A binder for this site on the Rhizobium phage tail assembly chaperone faces a mixed chemical problem. Aromatic and aliphatic side chains lie among charged and polar ones, across both helices and loops, so the binder has to cover greasy surface without leaving polar groups buried and unpaired.

The target sequence: MTAKKVILTSLKADLDREKKGDWIPFPDWEGVKFNVSALTLPEYETARGLMFQRLQKTYGDAPVPTEVLNAELGQLYAEHILHGWEGLDEEYSPEHALATLSNPEYRVVVQAVGWCAAKISQIEAKYTAAEGGNSSPPSVTG

The starting antibody Fv: VH: QITLKESGPTLVKPTQTLTLTCTFSGFPLTSAFLAVSWIRQPPGKALEWLASIKHKDEKYYNPSLKSRLTVTKDTSKNQVVLTMTNMDPVDTATYYCARIFQFTPDYWGQGTLVTVSS VL: DIQMTQSPSSLSTSVGDRVTITCRASQDVISFLAWYQQKPGKAPKLLIYDAIILQSGVASRFSGSGSGTDFTFTISSLQPEDVATYFCQQGFDDLKTFGQGTKLEIK

Modelled complex:
């Protein structure tokens, strides 16, 4: 049995990166990456709250149609979260991103942007290697 | 059509090692969006996530159980295997495998009840 | 760990009534919140993901709302087939945590 300790510094969030955004590769599409801010960004949270209030007014207790929700979420991502893309055959601009992400036919792009934005704020605990006994295998490495 | 099915022993003695196999079909485990996870539910209690594995062999474990858990996959067979050591009667539960899409278990197996008793 | 607390723990109401169940996260989970229905002896069924999005094939009387730490699940008009346990699940971090459940019964 080896005793492992969690490395405290591995639990730190990078708040500047989360606010300003960074390039996050989307693994399913080789060469594609998105420049994204974290979904915890206060202006995004405010905009999402306002979006929900508008949808509540429109639909009341009825569920919002999935196509409408996807388009609304895509618009919020284009406006607040997505700042650039690479590896697509068309150039990024704020206007192009808005048109693409708010179009229901591009729901997979919205999902990919969301994935990257969630990834930027994830914390992965790292562990020390223990001496004198069995080391933990690198079971989380691919 | 997406399906997952758990297989393995239904009765295990204390201290023994449990090995469960999830066989899935209808999706390949080849996307960053996807994982296969093991989740258990003790009778009458809340669901508890155990482990996940993704296509590039990234593995994630519930920290409270990590020393007892191993998850592996065989992509050629569409199988994911959970091993849990040193079983105890408190580990009696229904064990589910589930597909994770993005961040959510969206398709679940039927579950298999594993009873741990002498 | 992110703790998920549901309210109420059980609820008994009439067919046609509006049902509201709440879920509170111990920390901000943004919109990574799902709602499930589980009937006795069955696997959980996903109803709502990303806090507000209805899963394909799910009846339109189900809905979700909220973000951050406070989330609400609503059945607009309760039907007899809705008798089940309902629970939330956060997906913000790798440790997926589930609410303890709300048992819904018809009077």
């Amino acid at each position: 049995m080896t005793a492992k300790k969690v490395i405290l510094t591995s639990l730190k969030a990078d708040l500047d990166r989360e606010k300003k955004g960074d390039w996050i590769p989307f693994p399913d599409w080789e060469g594609v990456k998105f420049n994204v801010s974290a979904l915890t960004l206060p202006e995004y949270e405010t905009a999402r709250g306002l979006m929900f209030q508008r949808l509540q007014k429109t639909y009341g207790d009825a569920p919002v149609p999935t196509e409408v929700l996807n388009a609304e979420l895509g618009q919020l991502y284009a406006e607040h979260i997505l700042h650039g893309w690479e590896g697509l055959d068309e150039e990024y601009s704020p206007e192009h991103a808005l048109a693409t992400l708010s179009n229901p036919e591009y729901r997979v792009v919205v999902q990919a942007v969301g994935w990257c934005a969630a990834k930027i704020s994830q914390i992965e605990a790292k562990y020390t290697a223990a001496e004198g006994g069995n080391s933990s295998p690198p079971s989380v490495t691919g | 059509q997406i399906t997952l099915k758990e297989s393995g022993p239904t009765l295990v003695k204390p201290t023994q090692t449990l090995t469960l196999t999830c066989t899935f079909s209808g999706f390949p485990l080849t996307s960053a969006f996807l994982a296969v996870s093991w989740i258990r539910q003790p009778p009458g209690k809340a669901l508890e996530w155990l482990a996940s594995i993704k296509h590039k062999d990234e593995k994630y474990y519930n920290p409270s159980l990590k020393s007892r858990l191993t998850v592996t996959k065989d992509t050629s067979k569409n199988q994911v295997v959970l091993t849990m050591t040193n079983m105890d009667p408190v580990d009696t539960a229904t064990y589910y495998c589930a597909r994770i899409f993005q961040f959510t278990p969206d398709y679940w197996g039927q579950g298999t009840l594993v009873t741990v008793s002498s | 760990d992110i703790q998920m607390t549901q309210s109420p723990s059980s609820l008994s109401t009439s067919v046609g009534d509006r049902v509201t169940i709440t879920c509170r996260a111990s920390q901000d989970v943004i919109s990574f919140l799902a709602w499930y229905q589980q009937k006795p002896g069955k696997a959980p069924k996903l109803l709502i993901y990303d806090a507000i999005i209805l899963q394909s094939g799910v009846a339109s009387r189900f809905s979700g709302s909220g973000s951050g730490t406070d989330f609400t699940f609503t059945i607009s008009s309760l039907q007899p087939e809705d008798v089940a346990t309902y629970f939330c699940q956060q997906g913000f971090d790798d440790l997926k945590t589930f609410g303890q459940g709300t048992k819904l019964e018809i009077k």

All structures and binding changes described here are computed predictions, not experimental observations. Numbering is sequential along each chain, and binder residues are labelled heavy or light. Each candidate is built on the incumbent, the best design so far, and compared with it.

The first candidate carries light F32G in CDR-L1 and light L54I in CDR-L2, and the predicted verdict is an impaired binder. Neither it nor the starting design can be placed reliably on the target, so contacts cannot explain the loss. The starting design remains the incumbent.

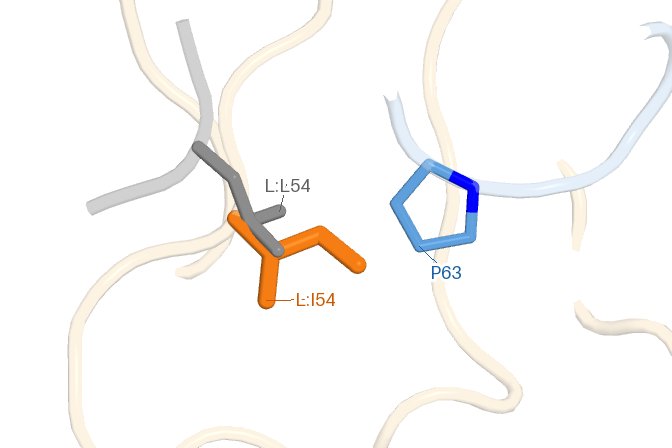
Light L54I is shown with target P63, with the old side chain gray, the new one orange and the target blue. The close-ups each come from a single predicted structure, whose polar contacts are dashed; the text follows the consensus of the predictions, so the two can differ.

With light I52Q and light K96S, predicted binding comes out far stronger than for the incumbent. A credible pose emerges, in which light Q52 in CDR-L2 hydrogen-bonds to target R48 and rests against target F52. Glutamine offers an amide that isoleucine lacks, which plausibly suits this half-polar patch. Light S96 in CDR-L3 makes no lasting contact but could act indirectly, so the credit belongs to the pair. Both mutations are carried forward.

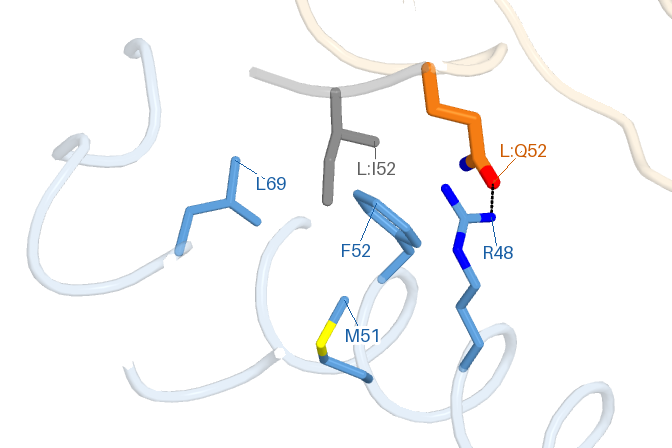
Light I52Q is shown with target R48, M51, F52 and L69.

If heavy K56I and light F92H are introduced, the expected verdict for binding is essentially no change. Heavy position 56 in CDR-H2 gives up only a glancing contact with target P27. In CDR-L3, the histidine trades packing on target S121 for a hydrogen bond and preserves the contacts with target Q122, perhaps an even exchange. The incumbent stays.

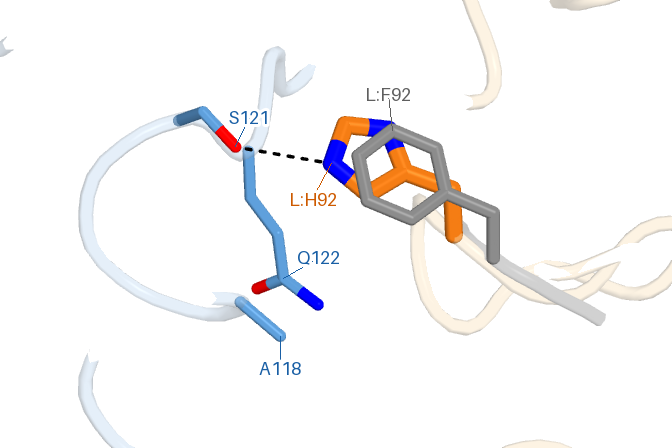
Light F92H is shown with target A118, S121 and Q122.

Heavy F33L is predicted to strengthen binding. The CDR-H1 phenylalanine lies against target F26, Q111, A112 and W115, and leucine keeps all but A112 as the pose adjusts. A smaller hydrophobic side chain may fit more comfortably beside the target's rings. This candidate becomes the incumbent.

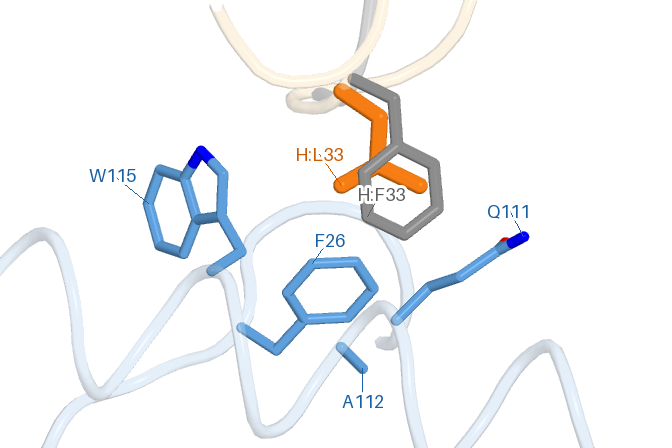
Heavy F33L is shown with target F26, Q111, A112 and W115.

The light Q52L variant loses predicted affinity. Leucine still touches target F52 but cannot hydrogen-bond to target R48. The pose moves, and light D50, I53 and S60 lose contacts with target R48, F52 and D61, respectively. The amide may therefore help position this whole stretch, and the glutamine stays.

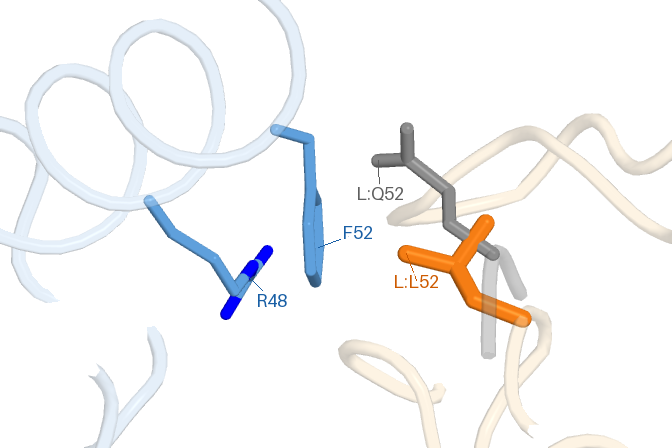
Light Q52L is shown with target R48 and F52.

For light I30H with light I53L, the computed verdict is a greatly impaired binder. In CDR-L1, light H30 gains a hydrogen bond to target E45 but leaves target L39. In CDR-L2, light L53 exchanges target F52 for L73. Light F32 also comes away from target L39 and A118. The lost hydrophobic packing probably outweighs the new contacts, and the pair is dropped.

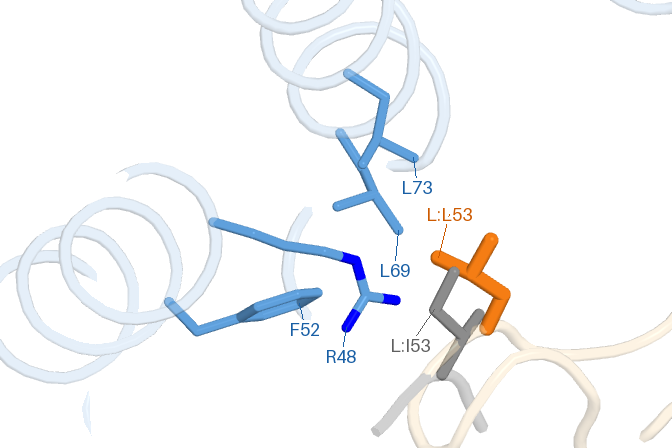
Light I53L is shown with target R48, F52, L69 and L73.

With light F32Y and light F92Y, modelled binding comes out far weaker than for the incumbent. Each ring gains only a hydroxyl, yet the pose changes. Light Y32 loses target L39, and light Y92 hydrogen-bonds to the backbone of target S121 in place of packing against that residue. One or both sites may accommodate the hydroxyl poorly, and both phenylalanines stay.

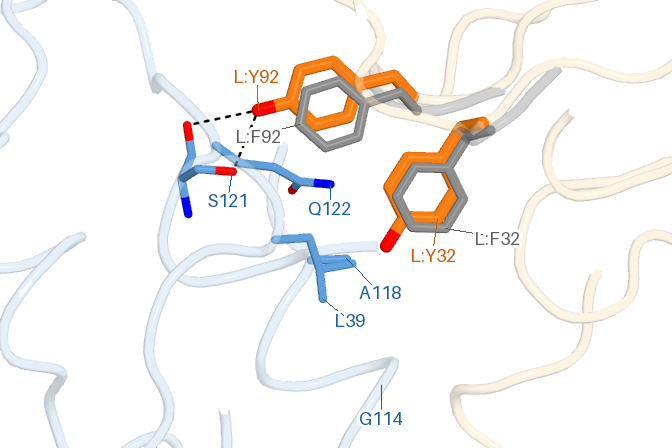
Light F32Y and F92Y are shown with target L39, A118, S121 and Q122.

If heavy L33T and light D94N are introduced, the predicted verdict is severe impairment. The shorter, more polar threonine keeps target F26 and W115 but no longer reaches Q111. In CDR-L3, neutral asparagine forfeits the salt bridge from light D94 to target K119 and merely grazes target Q122. Either loss could be responsible, and neither mutation is kept.

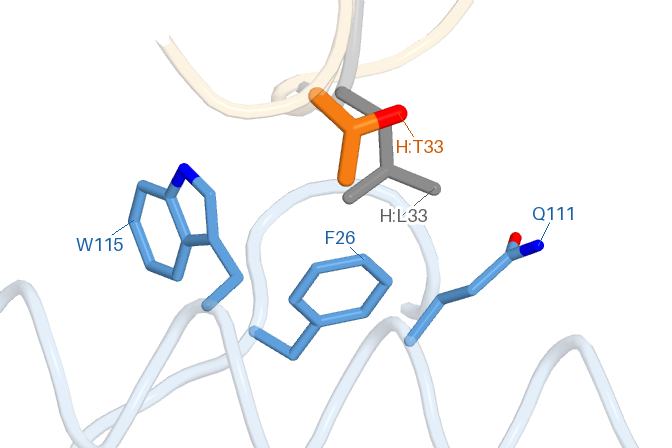
Heavy L33T is shown with target F26, Q111 and W115.

Light Q52L together with light F92T is predicted to weaken binding greatly. Leucine again gives up the hydrogen bond to target R48. Threonine retains the backbone hydrogen bond to target Q122 but loses the ring's packing on target S121 and Q122. The drop exceeds that for light Q52L alone, suggesting that this packing matters. The incumbent holds.

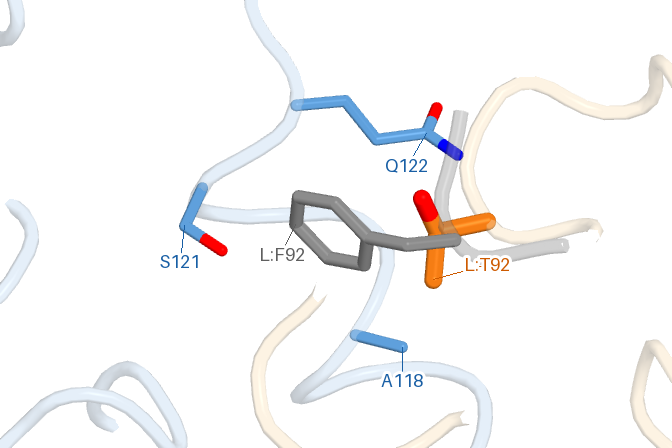
Light F92T is shown with target A118, S121 and Q122.

The variant with heavy S31Y and light Q52R loses a great deal of predicted affinity. In the incumbent, heavy S31 in CDR-H1 hydrogen-bonds to target D28, and light Q52 to target R48. The candidate has no dependable pose, so crowding by tyrosine or repulsion between the arginines is only conjecture. It is set aside.

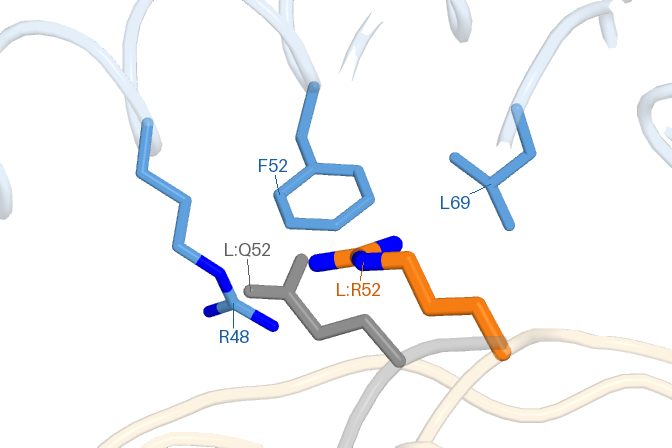
Light Q52R is shown with target R48, F52 and L69.

For light Q52Y, the modelled verdict is an impaired binder. Like leucine, tyrosine lies against target F52 without bonding to target R48, and the same contacts from light D50, I53 and S60 disappear. A new hydrogen bond from light S31 to target R48 does not make up for them. A polar group apparently needs suitable reach here, and glutamine is retained.

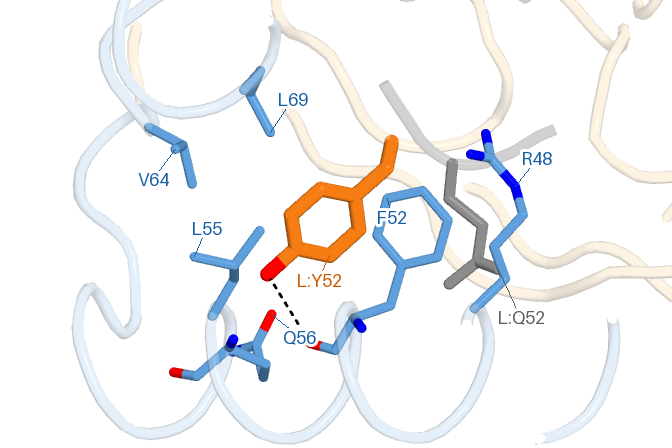
Light Q52Y is shown with target R48, F52, L55 and L69.

With heavy F101T and heavy F103I, computed binding comes out far weaker than for the incumbent. In CDR-H3, heavy F103 sits against target W115 and A118, while heavy F101 only brushes target Q111. Neither replacement holds a contact. Losing the heavy F103 ring looks the likelier cause, though heavy F101 could support the loop's shape. Both rings stay.

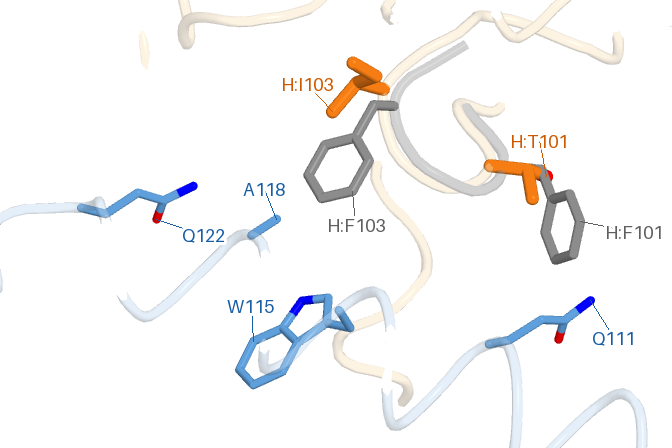
Heavy F101T and F103I are shown with target Q111, W115, A118 and Q122.

If heavy T30N and light S31H are introduced, the expected verdict for binding is improvement. Heavy position 30 in CDR-H1 skims target D28 both before and after. In CDR-L1, serine hardly reaches target R48, whereas histidine packs against target Y44 and R48 and hydrogen-bonds to Y44. A polar ring doing both jobs is a plausible source of the gain, although it is not tested alone and light D50 loses its salt bridge to target R48. The pair joins the incumbent.

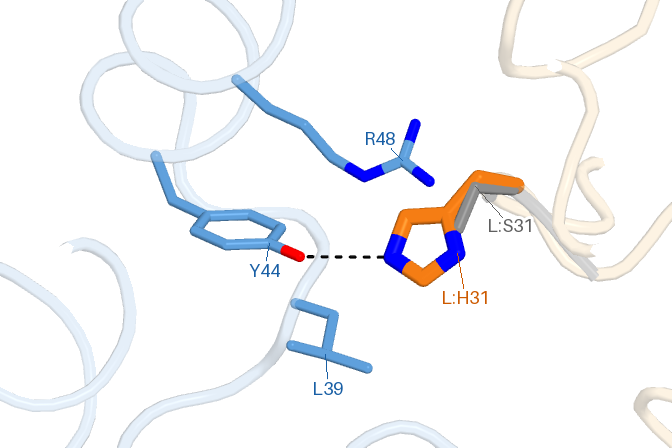
Light S31H is shown with target L39, Y44 and R48.

Heavy Y60F combined with light H31D is predicted to weaken binding. Heavy position 60 in CDR-H2 has no stable contact in either form. The aspartate forms a salt bridge with target R48 but abandons target Y44, which suggests that pairing charges is worth less here than engaging the tyrosine. The incumbent is unchanged.

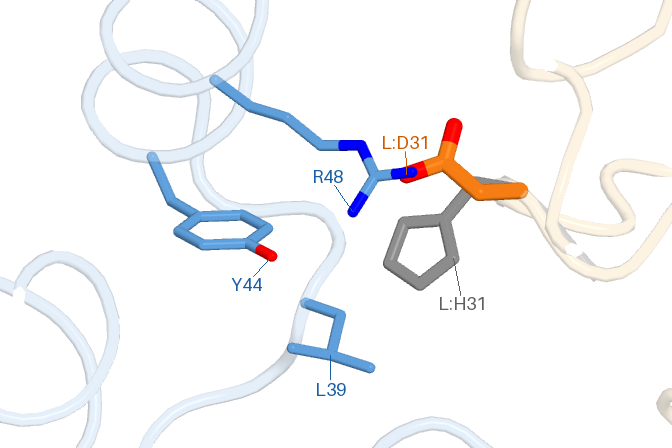
Light H31D is shown with target L39, Y44 and R48.

The variant with heavy F101K and light F92T suffers a large loss of predicted affinity. Lysine, like the phenylalanine before it, scarcely meets target Q111. Threonine again sheds the packing on target S121 and Q122, and light H31 disengages from target Y44. The recurrence casts suspicion on light F92T without isolating it, and the candidate is discarded.

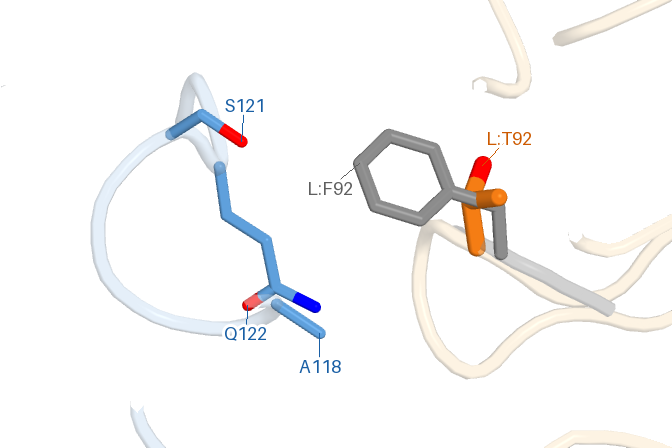
Light F92T is shown with target A118, S121 and Q122.

For light H31P, the predicted verdict is a greatly impaired binder. Proline loses target Y44 and R48 and settles on target L39, which light I30 no longer touches. Its side chain cannot hydrogen-bond, and its constrained backbone may also reshape CDR-L1. Histidine stays.

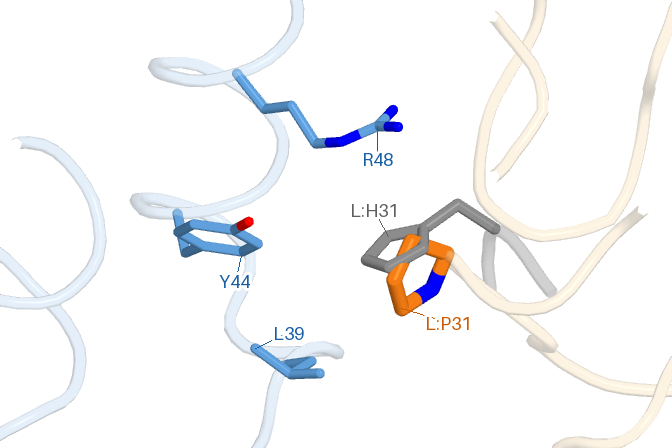
Light H31P is shown with target L39, Y44 and R48.

With heavy N30R and heavy S31D, modelled binding comes out far weaker than for the incumbent. Neither new residue engages the target steadily, and the serine's hydrogen bond to target D28 is gone. In the altered pose, heavy A32 loses its backbone hydrogen bonds to target D28 and W115. Repulsion between the new aspartate and target D28 is a reasonable inference, though the arginine may contribute. Neither mutation is kept.

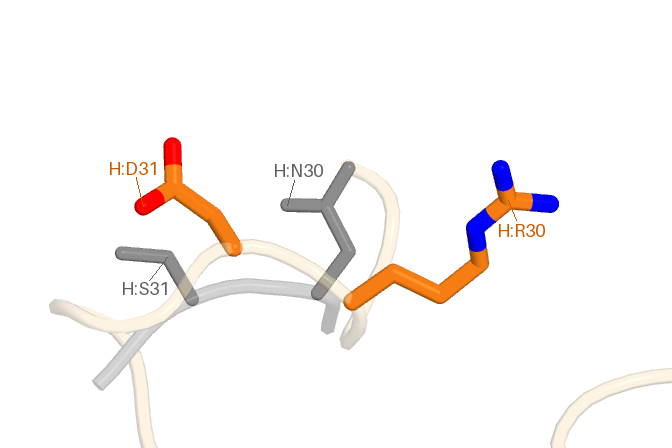
Heavy N30R and S31D are shown with the old binder laid onto the new pose.

The best design overall carries heavy T30N and F33L with light S31H, I52Q and K96S. It is predicted to bind far better than the start, through a confidently modelled interface.

Its sequence: VH: QITLKESGPTLVKPTQTLTLTCTFSGFPLNSALLAVSWIRQPPGKALEWLASIKHKDEKYYNPSLKSRLTVTKDTSKNQVVLTMTNMDPVDTATYYCARIFQFTPDYWGQGTLVTVSS VL: DIQMTQSPSSLSTSVGDRVTITCRASQDVIHFLAWYQQKPGKAPKLLIYDAQILQSGVASRFSGSGSGTDFTFTISSLQPEDVATYFCQQGFDDLSTFGQGTKLEIK

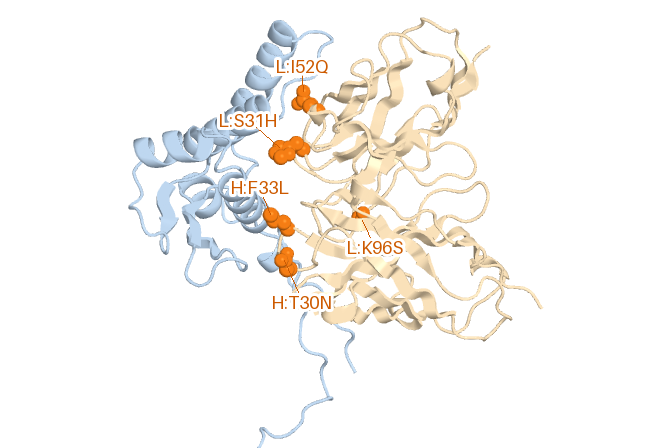
The final complex is shown with the target pale blue, the binder pale orange and the side chains that differ from the start as orange spheres.

In the heavy chain, the predictions favor a medium-sized hydrophobic residue at position 33, with leucine against target F26 and W115. They also favor retaining small, neutral heavy S31 beside target D28, the backbone hydrogen bonds of heavy A32, and the ring of heavy F103 on target A118.

In the light chain, they favor polar side chains that can also pack: histidine at 31 against target Y44 and R48, and glutamine at 52 against target F52, although the glutamine's earlier hydrogen bond to target R48 is not evident in the final complex. Light I30, F32 and I53 cover hydrophobic surface at target L39, A118, F52 and L69, and acidic light D94 pairs with target K119. Light position 92 appears to suit phenylalanine or histidine against target S121 and Q122.

The clearest things to avoid are leucine or tyrosine at light 52 and proline at light 31. With less certainty, because the mutations come in pairs, the predictions also disfavor removing interface rings, turning the light chain's contacting phenylalanines into tyrosines, placing an acid beside target D28, and giving up established hydrophobic packing for a new hydrogen bond or salt bridge.